The starting design is an 83-residue minibinder with three helices, set against an AraC family ligand binding domain-containing protein from Sharpea. All structures and binding effects described here come from computation, not measurement.

Target sequence: MLSQAILEKLLAFSDEEIDALNGKVNIDRSIYLDDEETIDARKILDEGALIGVRKHTRFMSYPAHKHNYIELMYVYSGTMTTTIDDHDIHLKTGQLLLVNQAIKHSIAPSGENDIIFNFIIKQEMLSFLSSVMGSEYKLNDFIFHSLYSSENI

Starting design: MSESIDEILLKYFEGGDDDDARAFLGVIYILAESAKRYGGKEAEKYLKKLEKIIREYKEYFDEEEAEDLIAFIKSDENYRKKQ

The binder's first helix lies against the target's I6, Y74, Y76 and F117, and in the loop that follows, D17 forms a salt bridge with target R54. The second helix crosses the target's strands, with F24 among the hydrophobic side chains of target I51, M125, F128 and L129. The third helix rests along the target helix that carries F128 and V132. Each design below mutates the parent sequence, meaning the best one so far, and is compared with it.

## Design 1: Helices 2 and 3

What happens with A23M, V27I, Y38I and I53S?

Prediction: The design is about as likely to bind as the parent sequence, which stays in place. M23 extends alanine's contact with target I51 to G52 and V53, while I27 keeps target F119 but loses I121. The small, polar S53 gives up target F128, and position 38 has no steady contact either way. Binder D17 also loses its salt bridge, so gains and losses may cancel.

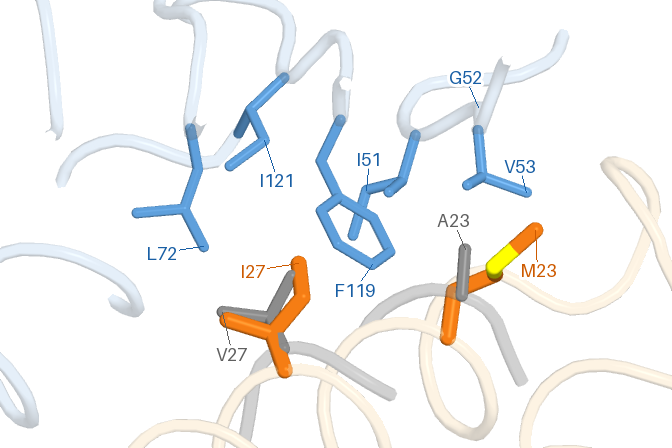
V27I and A23M near target I51, V53, F119 and I121, with old side chains gray, new ones orange and target residues blue. The close-ups each come from a single predicted structure, whose polar contacts are dashed; the discussion ignores those that don't recur across predictions.

## Design 2: The third helix

How does the binder respond to K49Y and I53P?

Prediction: The model finds it far less likely to bind. In the parent sequence, K49 hydrogen bonds to the backbone of target S131 and I53 rests against target F128. The variant cannot be placed reliably. Proline lacks the backbone NH that a helix needs, making it a plausible cause, though tyrosine may contribute.

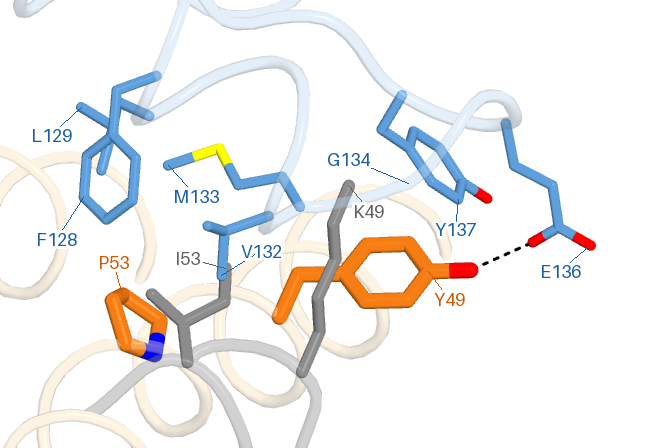
K49Y and I53P beside target F128, V132 and E136.

## Design 3: Isoleucine and arginine

What about I53V with R80K?

Prediction: Binding becomes much less likely, by the model, and the binder's position is uncertain. Valine shortens the side chain facing target F128. Lysine keeps the charge of R80, a loop residue that lies against target Y76 and hydrogen bonds to its backbone, but lacks arginine's flat guanidinium group. Since design 1 tolerates serine at 53, suspicion leans toward R80K.

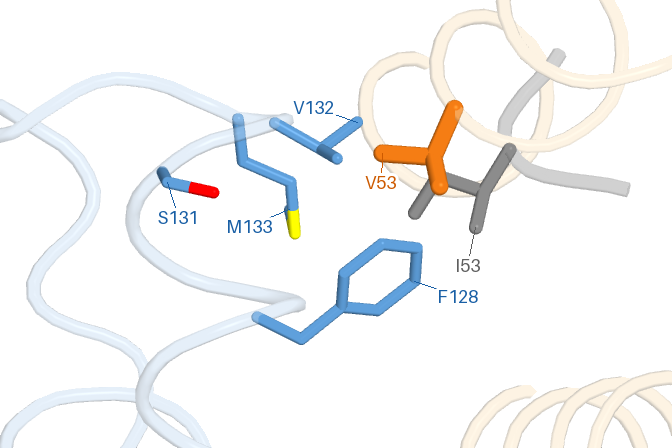
I53V next to target F128, S131 and V132.

## Design 4: Two charged residues

What follows from E33I and R80Q?

Prediction: This design is less likely to bind, and has no dependable placement. E33, in helix 2, only grazes target Y74 in the parent sequence, whereas R80 engages target Y76. A second setback involving R80 suggests that arginine matters here, although neither design changes it alone.

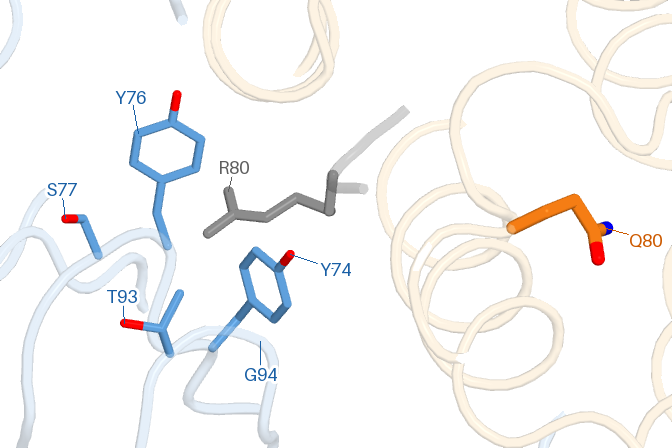
R80Q near target Y74 and Y76, with the variant laid onto the earlier design's pose.

## Design 5: Along the second helix

How do A23N and L31M fare?

Prediction: The pair makes the binder more likely to bind, and this becomes the parent sequence. N23 keeps alanine's contact with target I51 and adds a hydrogen bond to its backbone, a natural job for an amide beside a strand. L31 only brushes target V132 and M133, while the longer, flexible M31 settles against both and reaches I143. The binder's loop also gains hydrogen bonds, from G16 to target V53 and from D17 to target D46. Either mutation, or both, could be responsible.

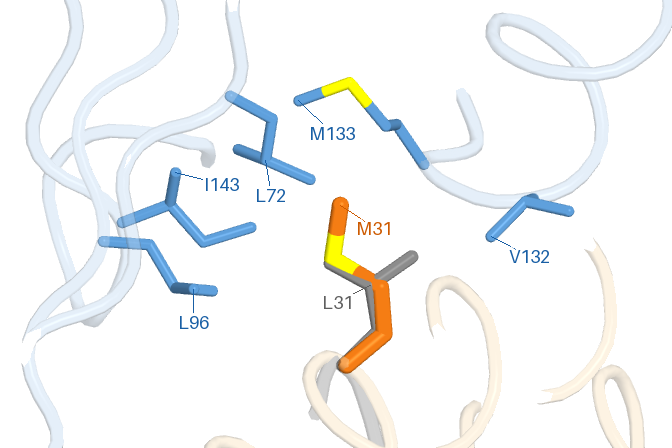
L31M among target V132, M133 and I143.

## Design 6: Helices 1 and 2

What do L9K, N23P, I28R and M31F do together?

Prediction: They leave the design far less likely to bind, with no clear binding position. Charges replace binder L9 and I28, which touch target Y76 and V132. Proline removes the N23 side chain's hydrogen bond and may strain helix 2, and a rigid ring replaces M31. Any of these could do harm.

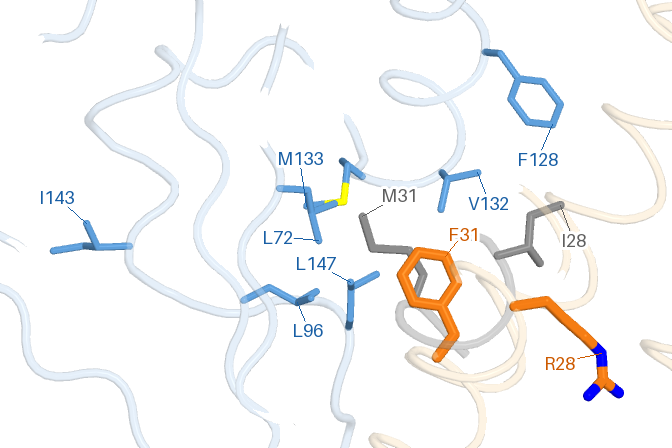
M31F and I28R near target F128, V132, M133 and I143.

## Design 7: A charge and a hydroxyl

What is the effect of E7K and F24Y?

Prediction: The variant is less likely to bind than the parent sequence. Position 7, in helix 1, goes from slight contact with target I6 to nothing steady. Y24 still meets target M125 and F128 but loses I51, and the loop hydrogen bonds gained in design 5 disappear. The added hydroxyl may fit poorly in this hydrophobic patch.

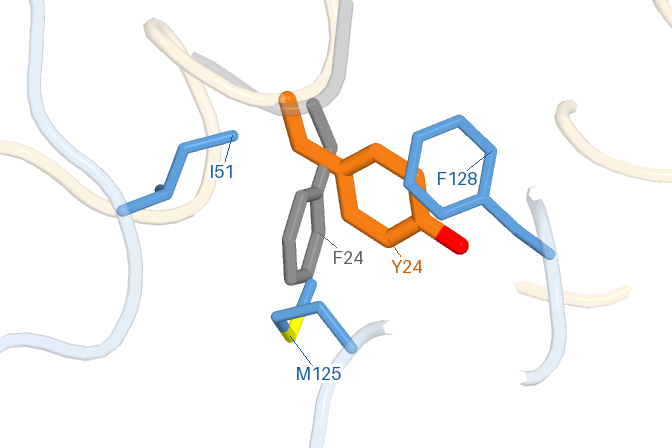
F24Y with target I51, M125 and F128.

## Design 8: Glycine and glutamate

Where do G16L and E33Q lead?

Prediction: The model rates binding as far less likely and cannot settle on a placement. In the parent sequence, G16 shares a backbone hydrogen bond with target V53, and E33 now hydrogen bonds to target Y74. Leucine may restrict a loop that needs glycine's flexibility, while neutral glutamine may be a weaker partner for the tyrosine hydroxyl.

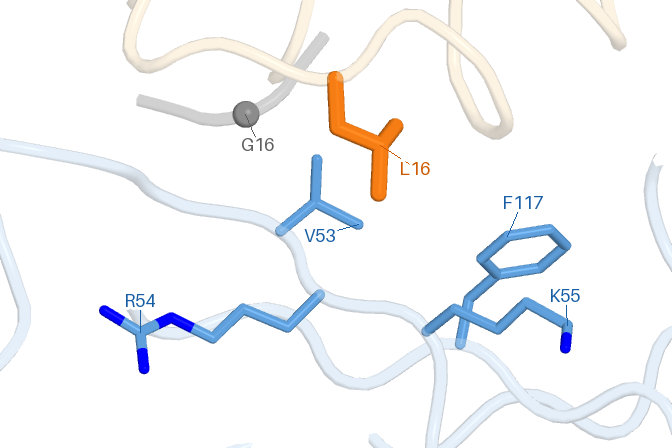
G16L beside target V53, R54 and K55.

## Design 9: Across the chain

How does the design behave with D17M, G26R, E42L and K82H?

Prediction: It is much less likely to bind, and its position on the target is unresolved. Methionine cannot reproduce the D17 salt bridge to target R54 or its side-chain hydrogen bonding. G26R puts a large charged group near the hydrophobic target F119. Binder E42 only skims target E136 and K82 has no steady partner, so the first two mutations are likelier causes.

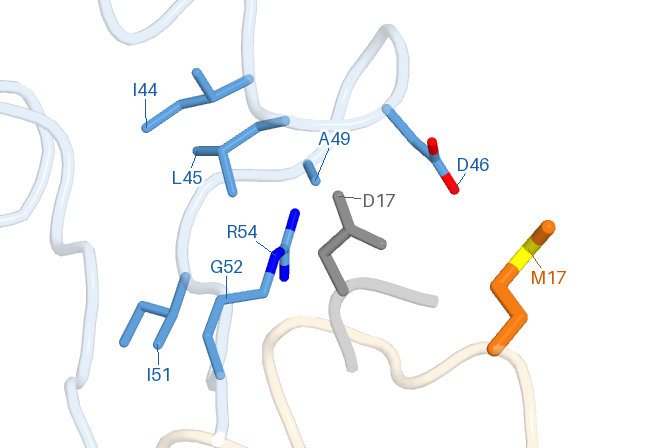
D17M near target L45, D46 and R54, with the variant laid onto the earlier design's pose.

## Design 10: Leucine and tyrosine

What comes of G26L and R37Y in helix 2?

Prediction: The likelihood of binding is essentially unchanged, and the parent sequence is kept. L26 makes fuller contact with target F119 than glycine does, and Y37 touches target T93 where arginine touches G94. The binder shifts, with L9 taking over target F117 from F13 and G16 losing its hydrogen bond. Contacts seem to be traded with no net benefit.

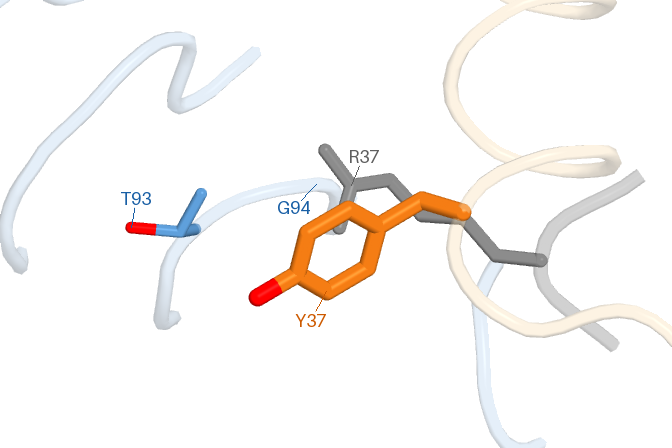
R37Y beside target T93 and G94.

## Design 11: Helices 1 and 3

What if the mutations are Y12K and K45Y?

Prediction: Binding is far less likely, by the model, which finds no reliable placement. In the parent sequence, Y12 has only slight contact with target V53 and K45 has no steady contact. The contacts do not explain this result.

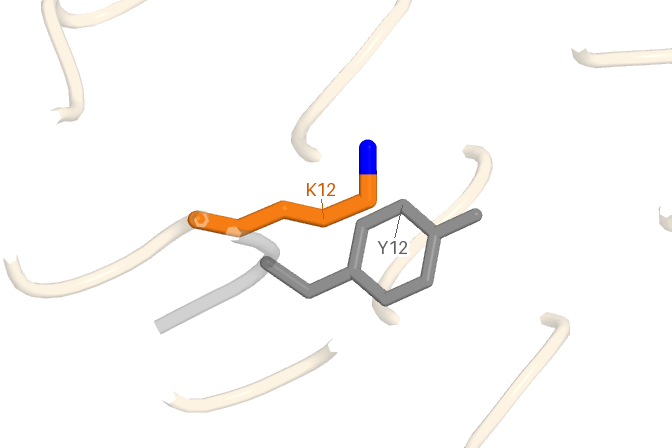
Y12K, with no target residue close enough to be drawn.

## Design 12: The loop and later helices

How do G16I, R37K, E42R and A43I play out?

Prediction: This combination is less likely to bind. The binder shifts, and I16 lacks glycine's hydrogen bond to target V53. K37 and R42 only graze target T93 and Y137, and position 43 stays out of contact. Binder S34 gains a hydrogen bond to target G94, but D17 loses its hydrogen bond to target D46. As in design 8, a bulky residue at 16 may disturb the loop.

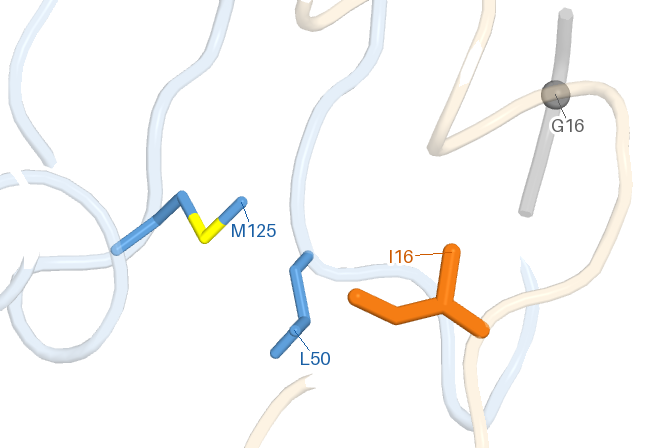
G16I with target L50 and M125, the old binder laid onto the new pose.

## Design 13: Valine and arginine

What happens with I30V and K49R?

Prediction: The design is more likely to bind and takes over as the parent sequence. V30 loses target L72 but keeps Y74, L96 and F119. K49 has only glancing contacts in the previous parent, whereas R49 hydrogen bonds to the backbone of target S131. Binder S34 gains contact with target L96 and a backbone hydrogen bond to G94. The smaller valine may let helix 2 sit closer, though its effect cannot be separated from arginine's.

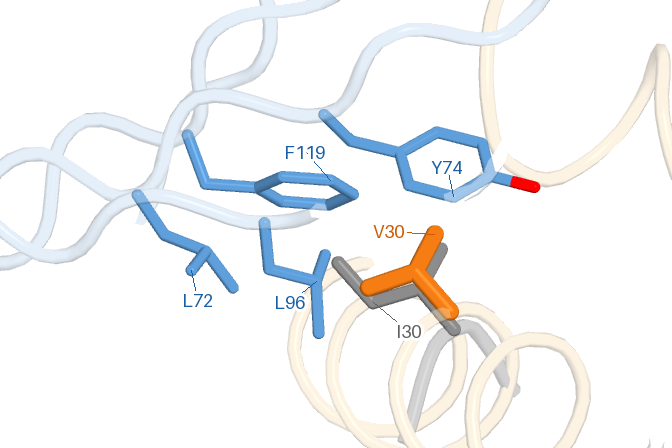
I30V among target L72, Y74, L96 and F119.

## Design 14: Glutamate and phenylalanine

What do E14K and F24M bring?

Prediction: The model considers this design far less likely to bind, and its placement is uncertain. E14K turns a salt bridge with target K9 into a pairing of like charges. F24M removes the ring that spans target I51, M125, F128 and V132. Taken with design 7, this suggests a preference for phenylalanine, although both designs also swap a helix 1 glutamate for lysine.

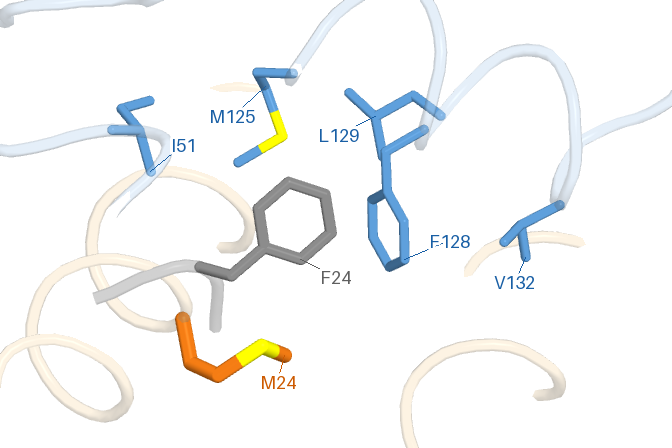
F24M amid target I51, M125, F128 and V132.

## Design 15: From helix 1 to the tail

How does the binder take L10R, M31Y, R37H and Q83E?

Prediction: It becomes much less likely to bind, with no trustworthy position. Arginine replaces a leucine that touches the hydrophobic target I6. Tyrosine replaces M31 against target V132 and M133, where, as in design 6, a ring may be too rigid. Binder R37 and Q83 both lie near target T93, and their share of the loss is unknown.

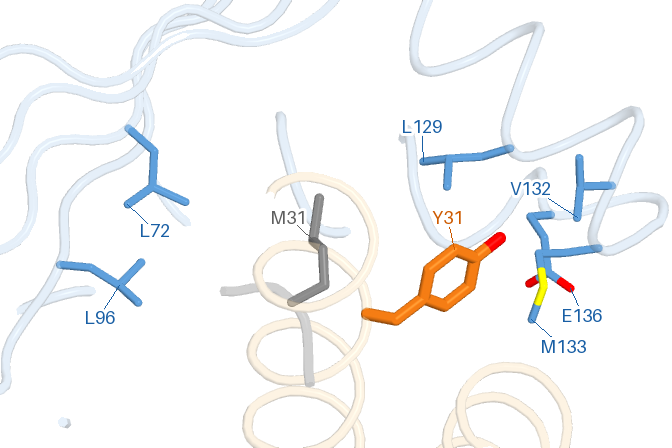
M31Y near target L96, V132 and M133.

## Design 16: Proline and methionine

What results from N23P and I28M?

Prediction: The variant is far less likely to bind. P23 still touches target I51 but lacks asparagine's hydrogen bond, and M28 loses isoleucine's contact with target V132. Binder G16 and D17 also lose contacts. Because alanine and methionine are tolerated at 23, helix distortion by proline may matter more than the missing bond.

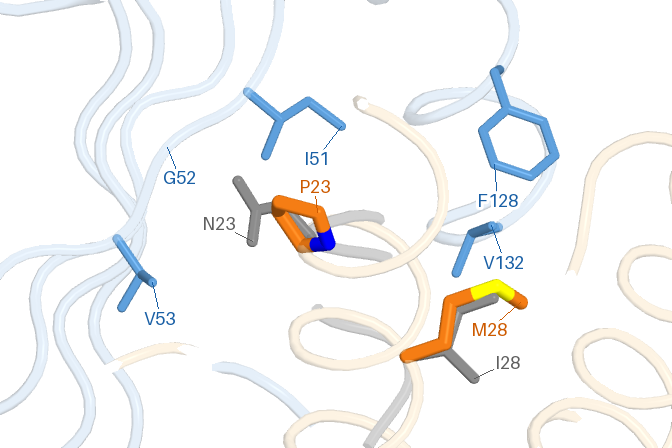
N23P and I28M with target I51, V53 and V132.

## Design 17: Hydrophobic swaps

What do I5L, Y12L, F13V and Y46F do?

Prediction: They make the design more likely to bind, and all four are kept. L5 reaches target Y74 and Y76, where isoleucine has no steady contact, and L12 sits more fully against target V53 than tyrosine does. V13 gives up target Y74 and F119, keeps F117 and adds V53, while binder L9 gains Y74 and F117. Smaller side chains may help helix 1 nestle against the strands. In helix 3, F46 trades tyrosine's contact with target F142 and hydrogen bond to V132 for contact with M133. The gain belongs to the set, and comes despite the loss of the E14 salt bridge and the G16 hydrogen bond.

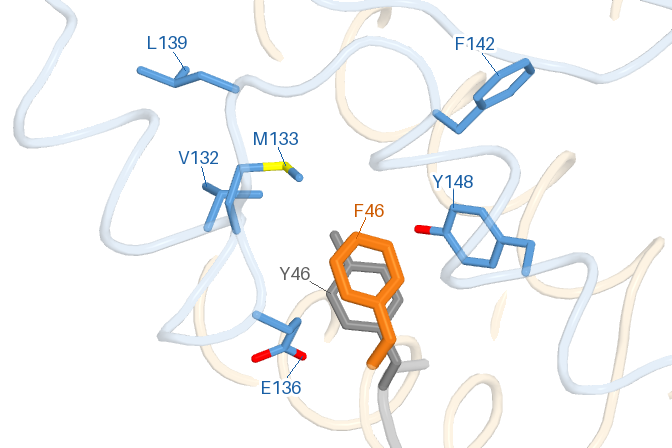
Y46F near target V132, M133 and F142.

## The resulting binder

Design 17 is the best overall, carrying I5L, Y12L, F13V, A23N, I30V, L31M, Y46F and K49R. By the model, it is far more likely to bind than the starting design, and its interface is predicted with confidence.

Final design: MSESLDEILLKLVEGGDDDDARNFLGVIYVMAESAKRYGGKEAEKFLKRLEKIIREYKEYFDEEEAEDLIAFIKSDENYRKKQ

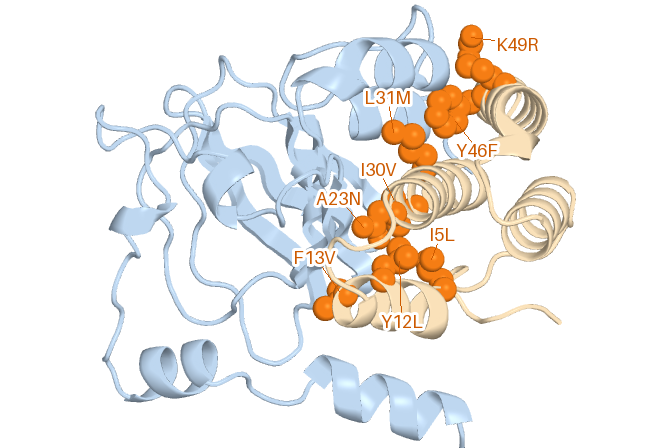
The final complex, with the target pale blue, the binder pale orange and side chains that differ from the start as orange spheres.

## What this target wants

The predictions favor a broad hydrophobic interface, though every design combines mutations, so preferences at single positions are inferences. Aliphatic side chains at binder positions 5, 9, 10, 12 and 13 cover target I6, V53, Y74, Y76 and F117. Binder F24 fills the patch of target I51, M125, F128 and V132, valines at 27 and 30 meet target F119, and M31 and F46 meet target M133.

Polar residues are favored where they have partners. Binder D17 pairs with target R54, D20 and N23 bond to the target backbone around I51, E33 to target Y74, and S34 to the backbone of target G94. In the final design, binder R49 forms a salt bridge with target E136.

The predictions argue for keeping G16 and R80, and against prolines in the binder's helices, charges at hydrophobic contacts, aromatic rings at 31 and replacing F24.